User: The target is a bacterial DUF1330 domain-containing protein.

Target sequence: MASAYIVFVRERSVDGDALAHYSALVPPTFAGRNVNFHVAYGRQEVLEGPKADGVVVLEFESWDEARRWYDSPEYQAAIPVRQGGATFRAILVEGTA

Starting minibinder: NKKKQLILFMLFELVDIAGFYNGDLEEDEEFEEAKEEFREKVEEAVENNPGVKSLEKVMEAFIEALEDIGDEDIAKKAKKIFKKNLKVIKKLLQ

In silico complex, binder last:
């Protein structure tokens, strides 16, 4: 089973307090899950296209595991808070291995 | 070492949010250096002995750097979000 990744691109931030609230809600959502953080708001440069305020790349064991996390009640409850803080692109993608 | 990754992720996210409060400090060399130093010190603290106290010291040093290169109000907002989120970090360390 190939690994799967969720790429979050924060495109336009509007409410830092909402983003900070979201930040506090997220760690418990990973409890009992095998998630690797490859990119967490590291140094970035947009080489082409619109500005991005930040990038996160998460790795899950499989597509189904990524879906289960994203669809979990705990994470779903955090999404409105995140969206109140910024616009995001959240893209689930299958890895090569 | 999933606990270490979660702590790093959370702290890096808070630093990114602090950057947002700094407004138009995109491409600010001093701010980017402060973020890089914060990342290094947090990684070192988590690696060697991730006690809450050592992480608090690193967070305070970053807040002081924000005060030096940014606006006093922005550093105050960053301090508030770090303090609020420290509760979650303490729980992750248990």

Reply: All structures and outcomes here come from computational prediction, so real binding may differ.

User: What does glutamine in place of binder Tyr21 do? This first-helix tyrosine hydrogen-bonds to target Gly16 and Asp17.

Reply: Predicted affinity is essentially unchanged. Glutamine loses the backbone hydrogen bonds but still touches Gly16 and bonds to Asp17, which apparently suffices. The starting design remains the running best.

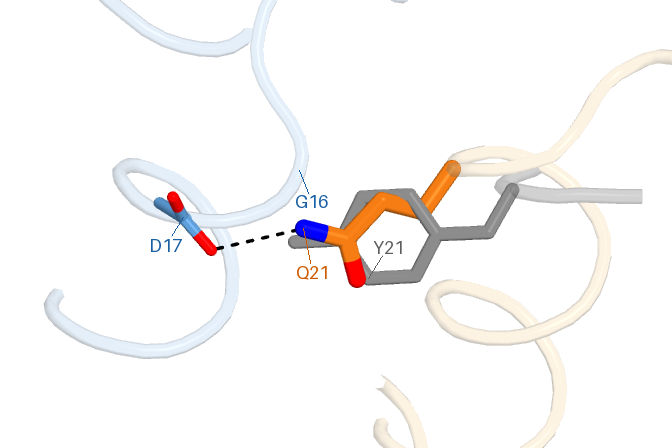
Glutamine in place of Tyr21 near Gly16 and Asp17, with the old side chain gray, the new orange and target residues blue. The close-ups each come from a single predicted structure, whose polar contacts are dashed; a bond that most other predictions lack is treated as absent in the text.

User: What about threonine in place of Asp16 and aspartate in place of loop residue Glu26? The originals form salt bridges with target Arg10 and Lys51, respectively.

Reply: Predicted affinity is far lower, with no reliable binding arrangement. Disturbing both charge pairs may be responsible, but the swaps' effects cannot be separated.

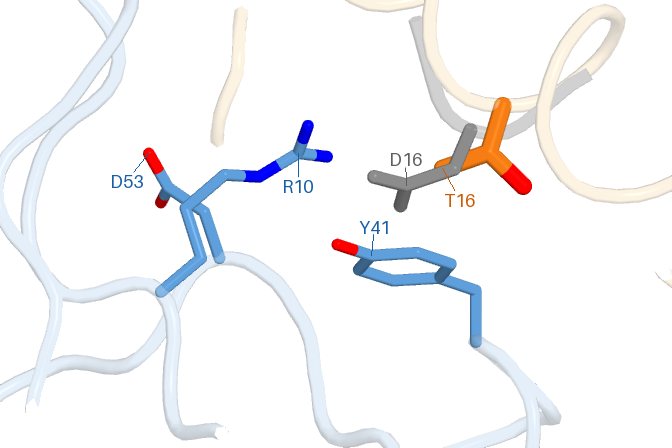
Threonine in place of Asp16, with target Arg10, Tyr41 and Asp53.

User: And methionine in place of both Lys2 and Leu14, with leucine in place of Phe9? Lys2 hydrogen-bonds to target Asn34 and Val35, Leu14 grazes Ser23, and Phe9 contacts Val26, Phe37 and Val56.

Reply: The combination is predicted to be harmless, without being adopted. Met2 rests against Asn34 and Val35, Met14 has no consistent partner, and Leu9 keeps only Phe37. These contacts don't explain why the losses are tolerated.

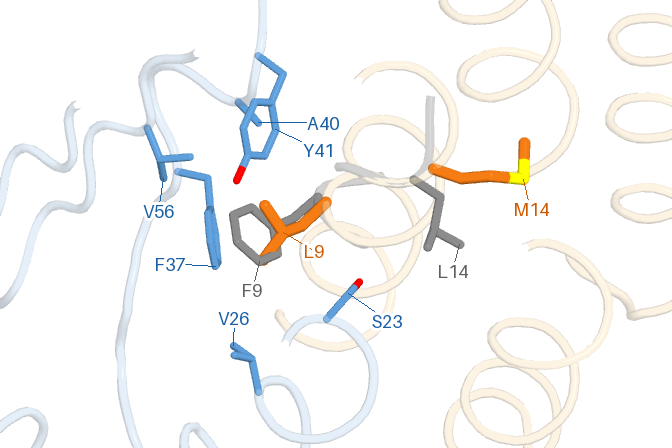
Leucine in place of Phe9 and methionine in place of Leu14, near target Ser23, Val26 and Phe37.

User: Consider phenylalanine in place of Gln5 and lysine in place of Met10. Gln5 hydrogen-bonds to target Phe37's backbone, while Met10 skims Ser23, Ala24 and Pro27.

Reply: This is computed to be strongly unfavorable, and the binder's placement becomes uncertain. Phenylalanine's ring cannot make that bond, and lysine brings charge to a largely nonpolar patch; either could matter.

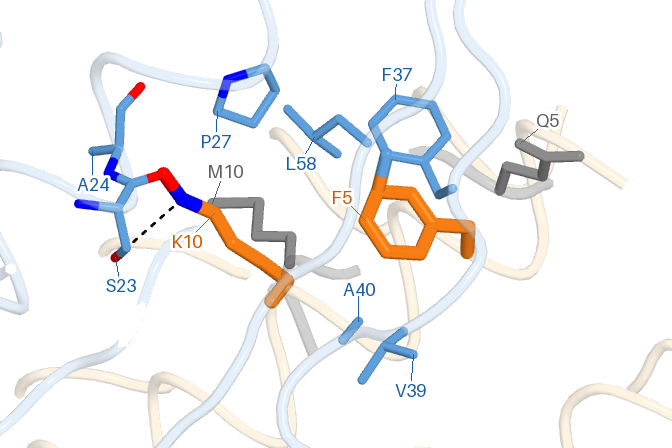
Phenylalanine in place of Gln5 and lysine in place of Met10, near target Pro27 and Phe37.

User: How about tyrosine in place of Asp16, target Arg10's partner, and valine in place of Leu92, which meets target Pro27 from the fourth helix?

Reply: Predicted affinity is much lower, and no dependable complex emerges. Tyrosine may crowd Arg10, or valine may fall short of Pro27.

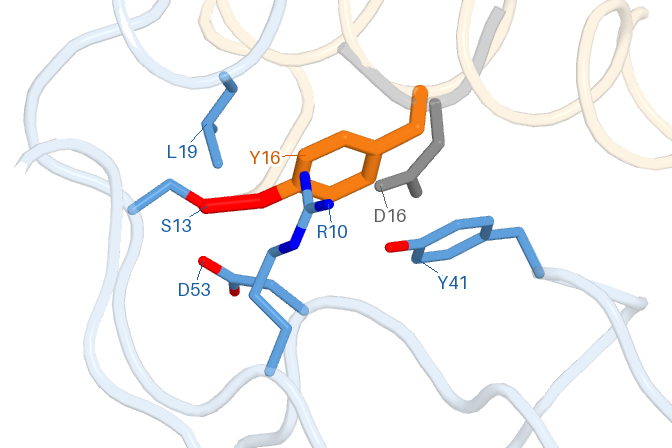
Tyrosine in place of Asp16, with target Arg10, Tyr41 and Asp53.

User: What of phenylalanine in place of Leu6 and leucine in place of Asn85? Leu6 lies against target Phe30 and Phe37; Asn85 hydrogen-bonds to Ala24's backbone.

Reply: The effect is computed to be neutral, so the running best stands. Phe6 also reaches Pro27, while Leu85 only brushes the target. Added packing may offset the lost bond.

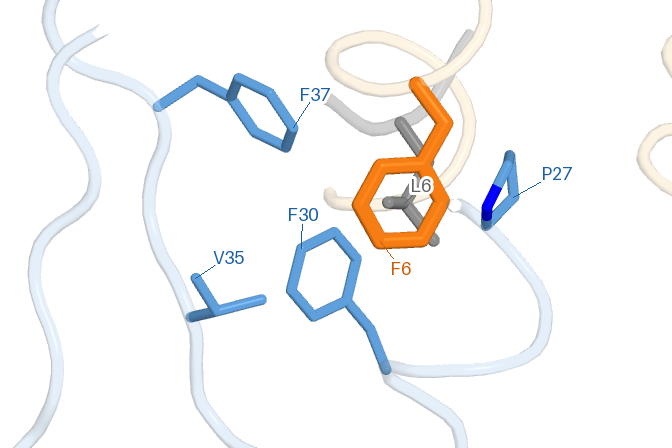
Phenylalanine in place of Leu6, with target Pro27, Phe30 and Phe37.

User: And just glutamine in place of Glu26, which pairs with target Lys51 but also sits near Asp53?

Reply: That is predicted to be harmless, with no gain. Gln26 has no lasting target contact. Perhaps glutamate's attraction to Lys51 and repulsion from Asp53 roughly cancel.

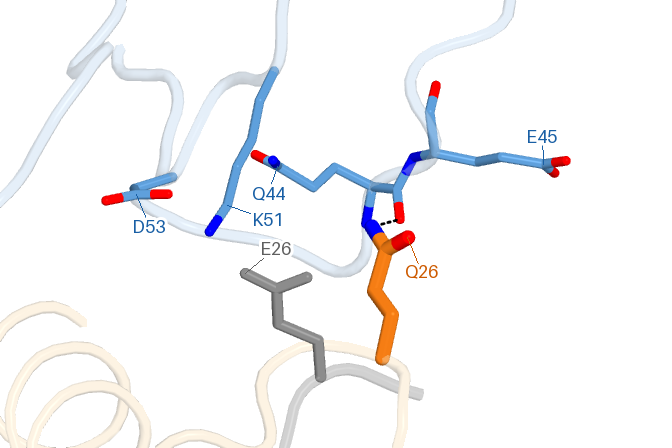
Glutamine in place of Glu26, with target Lys51 and Asp53.

User: What about lysine in place of Leu6 and arginine in place of Leu92? Between them, these leucines cover target Pro27, Phe30 and Phe37.

Reply: The pair is predicted to be very harmful, leaving no trustworthy binding position. Burying charges against these nonpolar rings is probably costly, though neither swap is isolated.

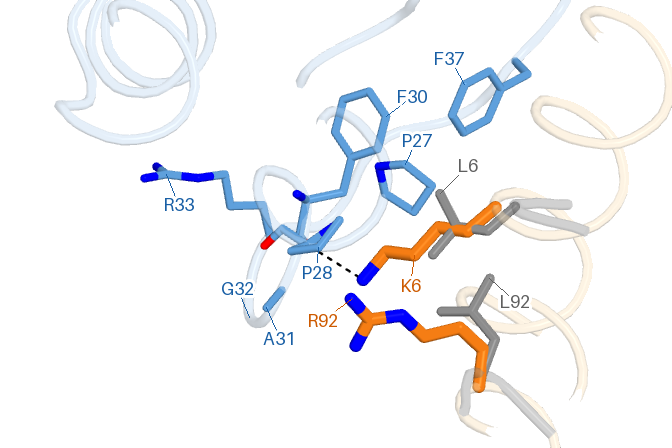
Lysine in place of Leu6 and arginine in place of Leu92, near target Pro27, Phe30 and Phe37.

User: How do glutamine in place of Glu13 and isoleucine in place of Leu14 fare? Glu13 hydrogen-bonds to target Ser23 and Tyr41; Leu14 grazes Ser23.

Reply: Predicted affinity stays level, and neither is kept. Gln13 touches both partners without those bonds, suggesting they are dispensable. Ile14 makes no regular contact.

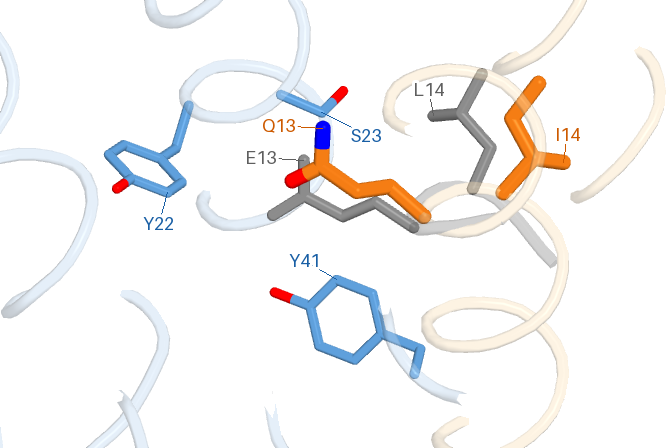
Glutamine in place of Glu13 and isoleucine in place of Leu14, near target Ser23 and Tyr41.

User: Take methionine in place of Leu6 and glutamine in place of both Met10 and Glu26. The originals meet target Phe30 and Phe37, the edge of Pro27, and Lys51, respectively.

Reply: This variant is computed to be neutral and isn't carried forward. Met6 adds Pro27, Gln10 touches Pro27 and hydrogen-bonds to Ser23, and Gln26 loses Lys51. Position 6 seems to accept various large hydrophobic residues.

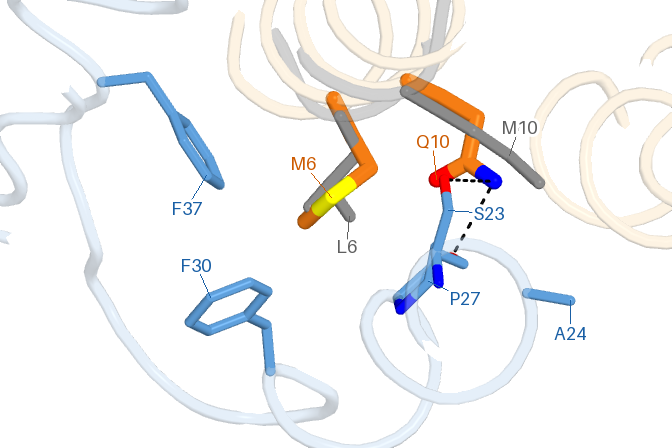
Methionine in place of Leu6 and glutamine in place of Met10, near target Ser23, Pro27 and Phe30.

User: What about asparagine in place of Asp16 and lysine in place of Ile17? Asp16 pairs with target Arg10; Ile17 contacts Gly16, Leu19 and Ala20.

Reply: Predicted affinity is lower, and the arrangement is uncertain. Lysine may suit that nonpolar patch poorly, though asparagine could also contribute.

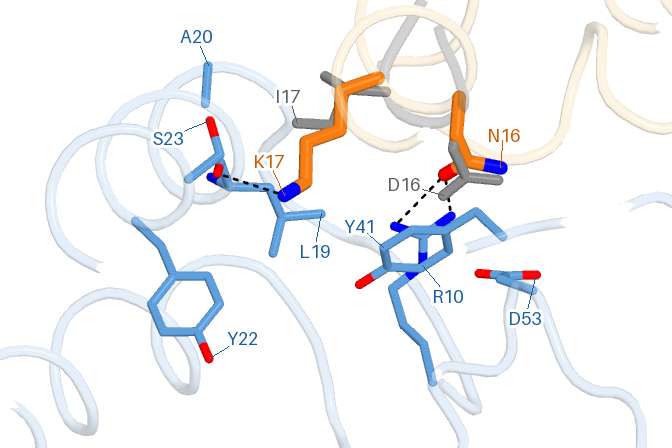
Asparagine in place of Asp16 and lysine in place of Ile17, near target Arg10, Leu19 and Ala20.

User: And serine in place of both Asp16 and Phe20? Asp16 contacts target Arg10 and Tyr41, while Phe20 lies along Ser13 through Gly16.

Reply: Predicted affinity is far higher, making this the running best. Ser16 hydrogen-bonds to Arg10 through both backbone and side chain and keeps Tyr41; Ser20 just skims target Ser13. Smaller residues may let the helix settle closer, but neither swap alone can be credited.

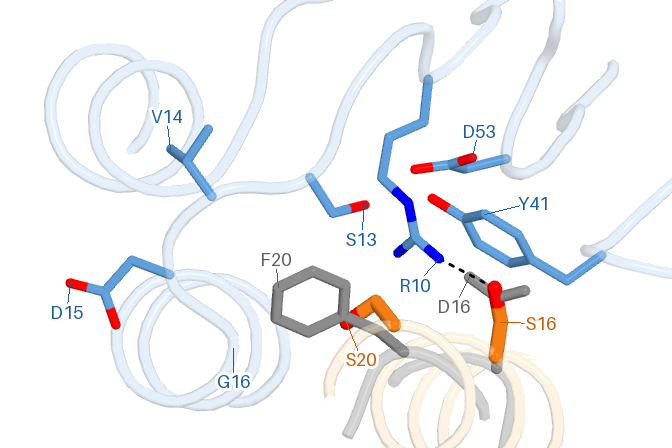
Serine in place of Asp16 and Phe20, near target Arg10, Ser13 and Tyr41.

User: What does tyrosine in place of Ile81 do? This fourth-helix isoleucine touches target Ala20.

Reply: It is computed to be favorable and joins the running best. Tyr81 spans Gly16, Asp17 and Ala20, while binder Lys80 gains a salt bridge to Asp17. The broad ring probably covers this surface better.

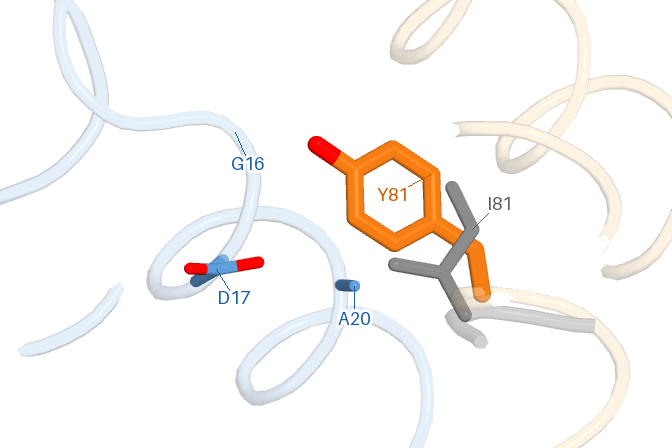
Tyrosine in place of Ile81, with target Gly16, Asp17 and Ala20.

User: What about asparagine in place of that Tyr81, plus glutamine in place of Phe12, which brushes target Ala40 and Tyr41?

Reply: These swaps are predicted to be harmful. Gln12 brushes the same residues, but Asn81 reaches only Ala20, and Lys80's salt bridge disappears. Losing the tyrosine's coverage is the likelier cause.

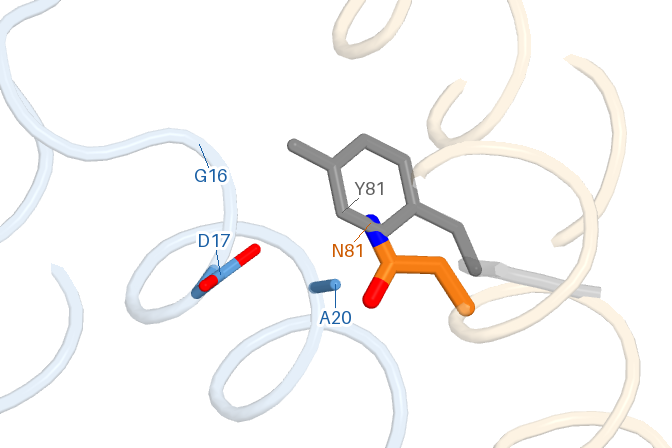
Asparagine in place of Tyr81, with target Gly16, Asp17 and Ala20.

User: And serine in place of Glu13 with isoleucine in place of Val88? Glu13 bonds to target Ser23 and Tyr41; Val88 rests on Ala24.

Reply: Together they are computed to be unfavorable. Binder Ser13 touches Tyr41 without hydrogen bonding, and Ile88 only skims Ala24 and Pro27. Isoleucine may fit less well, but the cause is unresolved.

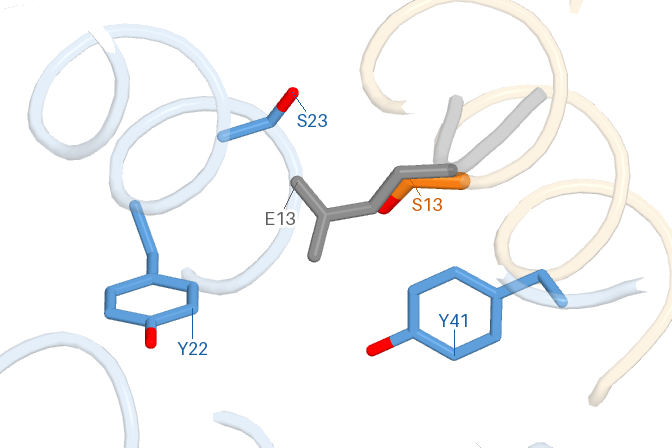
Serine in place of Glu13, with target Tyr22, Ser23 and Tyr41.

User: How about isoleucine in place of Met10 and glutamine in place of Tyr21? Met10 grazes target Ser23, Ala24 and Pro27; Tyr21 now lacks a stable partner.

Reply: The pair is predicted to be helpful, and both enter the running best. Ile10 sits against Pro27, while Gln21 lightly touches Val14 through Gly16. Firmer hydrophobic packing is a plausible reason, although glutamine may contribute in this background.

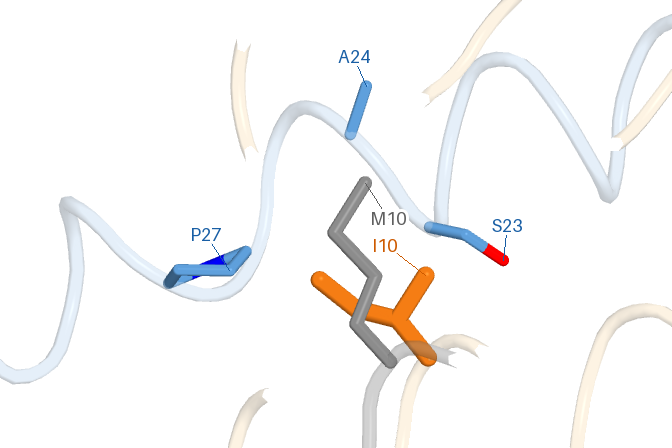
Isoleucine in place of Met10, with target Ser23, Ala24 and Pro27.

User: What about tyrosine in place of Phe9, serine in place of Glu13 and proline in place of Gly23? Phe9 contacts target Val26, Phe37, Ala40, Tyr41 and Val56. Glu13 bonds to Ser23 and Tyr41, and loop residue Gly23 has no persistent partner.

Reply: Predicted affinity is higher, and all are kept. Tyr9 retains those contacts except Val56, binder Ser13 touches Tyr41, and Pro23 stays off the target. Binder Ser20 switches its hydrogen bond from Arg10 to target Ser13, and Asn85 gains one to Ser23. Proline might stiffen the loop, but no single swap clearly explains the gain.

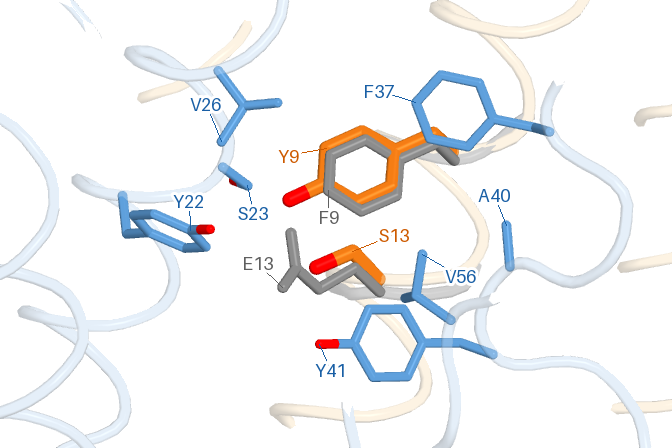
Tyrosine in place of Phe9 and serine in place of Glu13, near target Val26, Phe37 and Tyr41.

User: Which design is best overall?

Reply: This last variant, whose predicted affinity is far higher than the starting design's.

Final sequence: NKKKQLILYILFSLVSIAGSQNPDLEEDEEFEEAKEEFREKVEEAVENNPGVKSLEKVMEAFIEALEDIGDEDIAKKAKKYFKKNLKVIKKLLQ

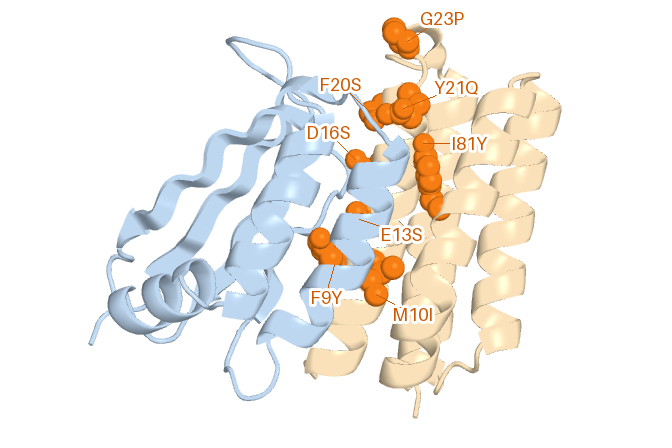
The final complex, with target pale blue, binder pale orange and changed side chains as orange spheres.

User: What does this target want from a binder?

Reply: The predictions favor hydrophobic residues at binder positions 6, 10, 88 and 92 around target Pro27, with position 6 also covering Phe30 and Phe37. The best design adds an aromatic at 9, glutamine at 5 bonding to Phe37's backbone, and isoleucine at 17 against Leu19.

They also favor serines together at 16 and 20, near target Arg10 and Ser13, and tyrosine at 81 over Gly16, Asp17 and Ala20. The binder's charges at 13 and 26 appear dispensable.

Judging from combined swaps, the predictions argue against positive charges at 6, 10, 17 or 92, threonine, asparagine or tyrosine at 16, and shrinking the side chain at 81.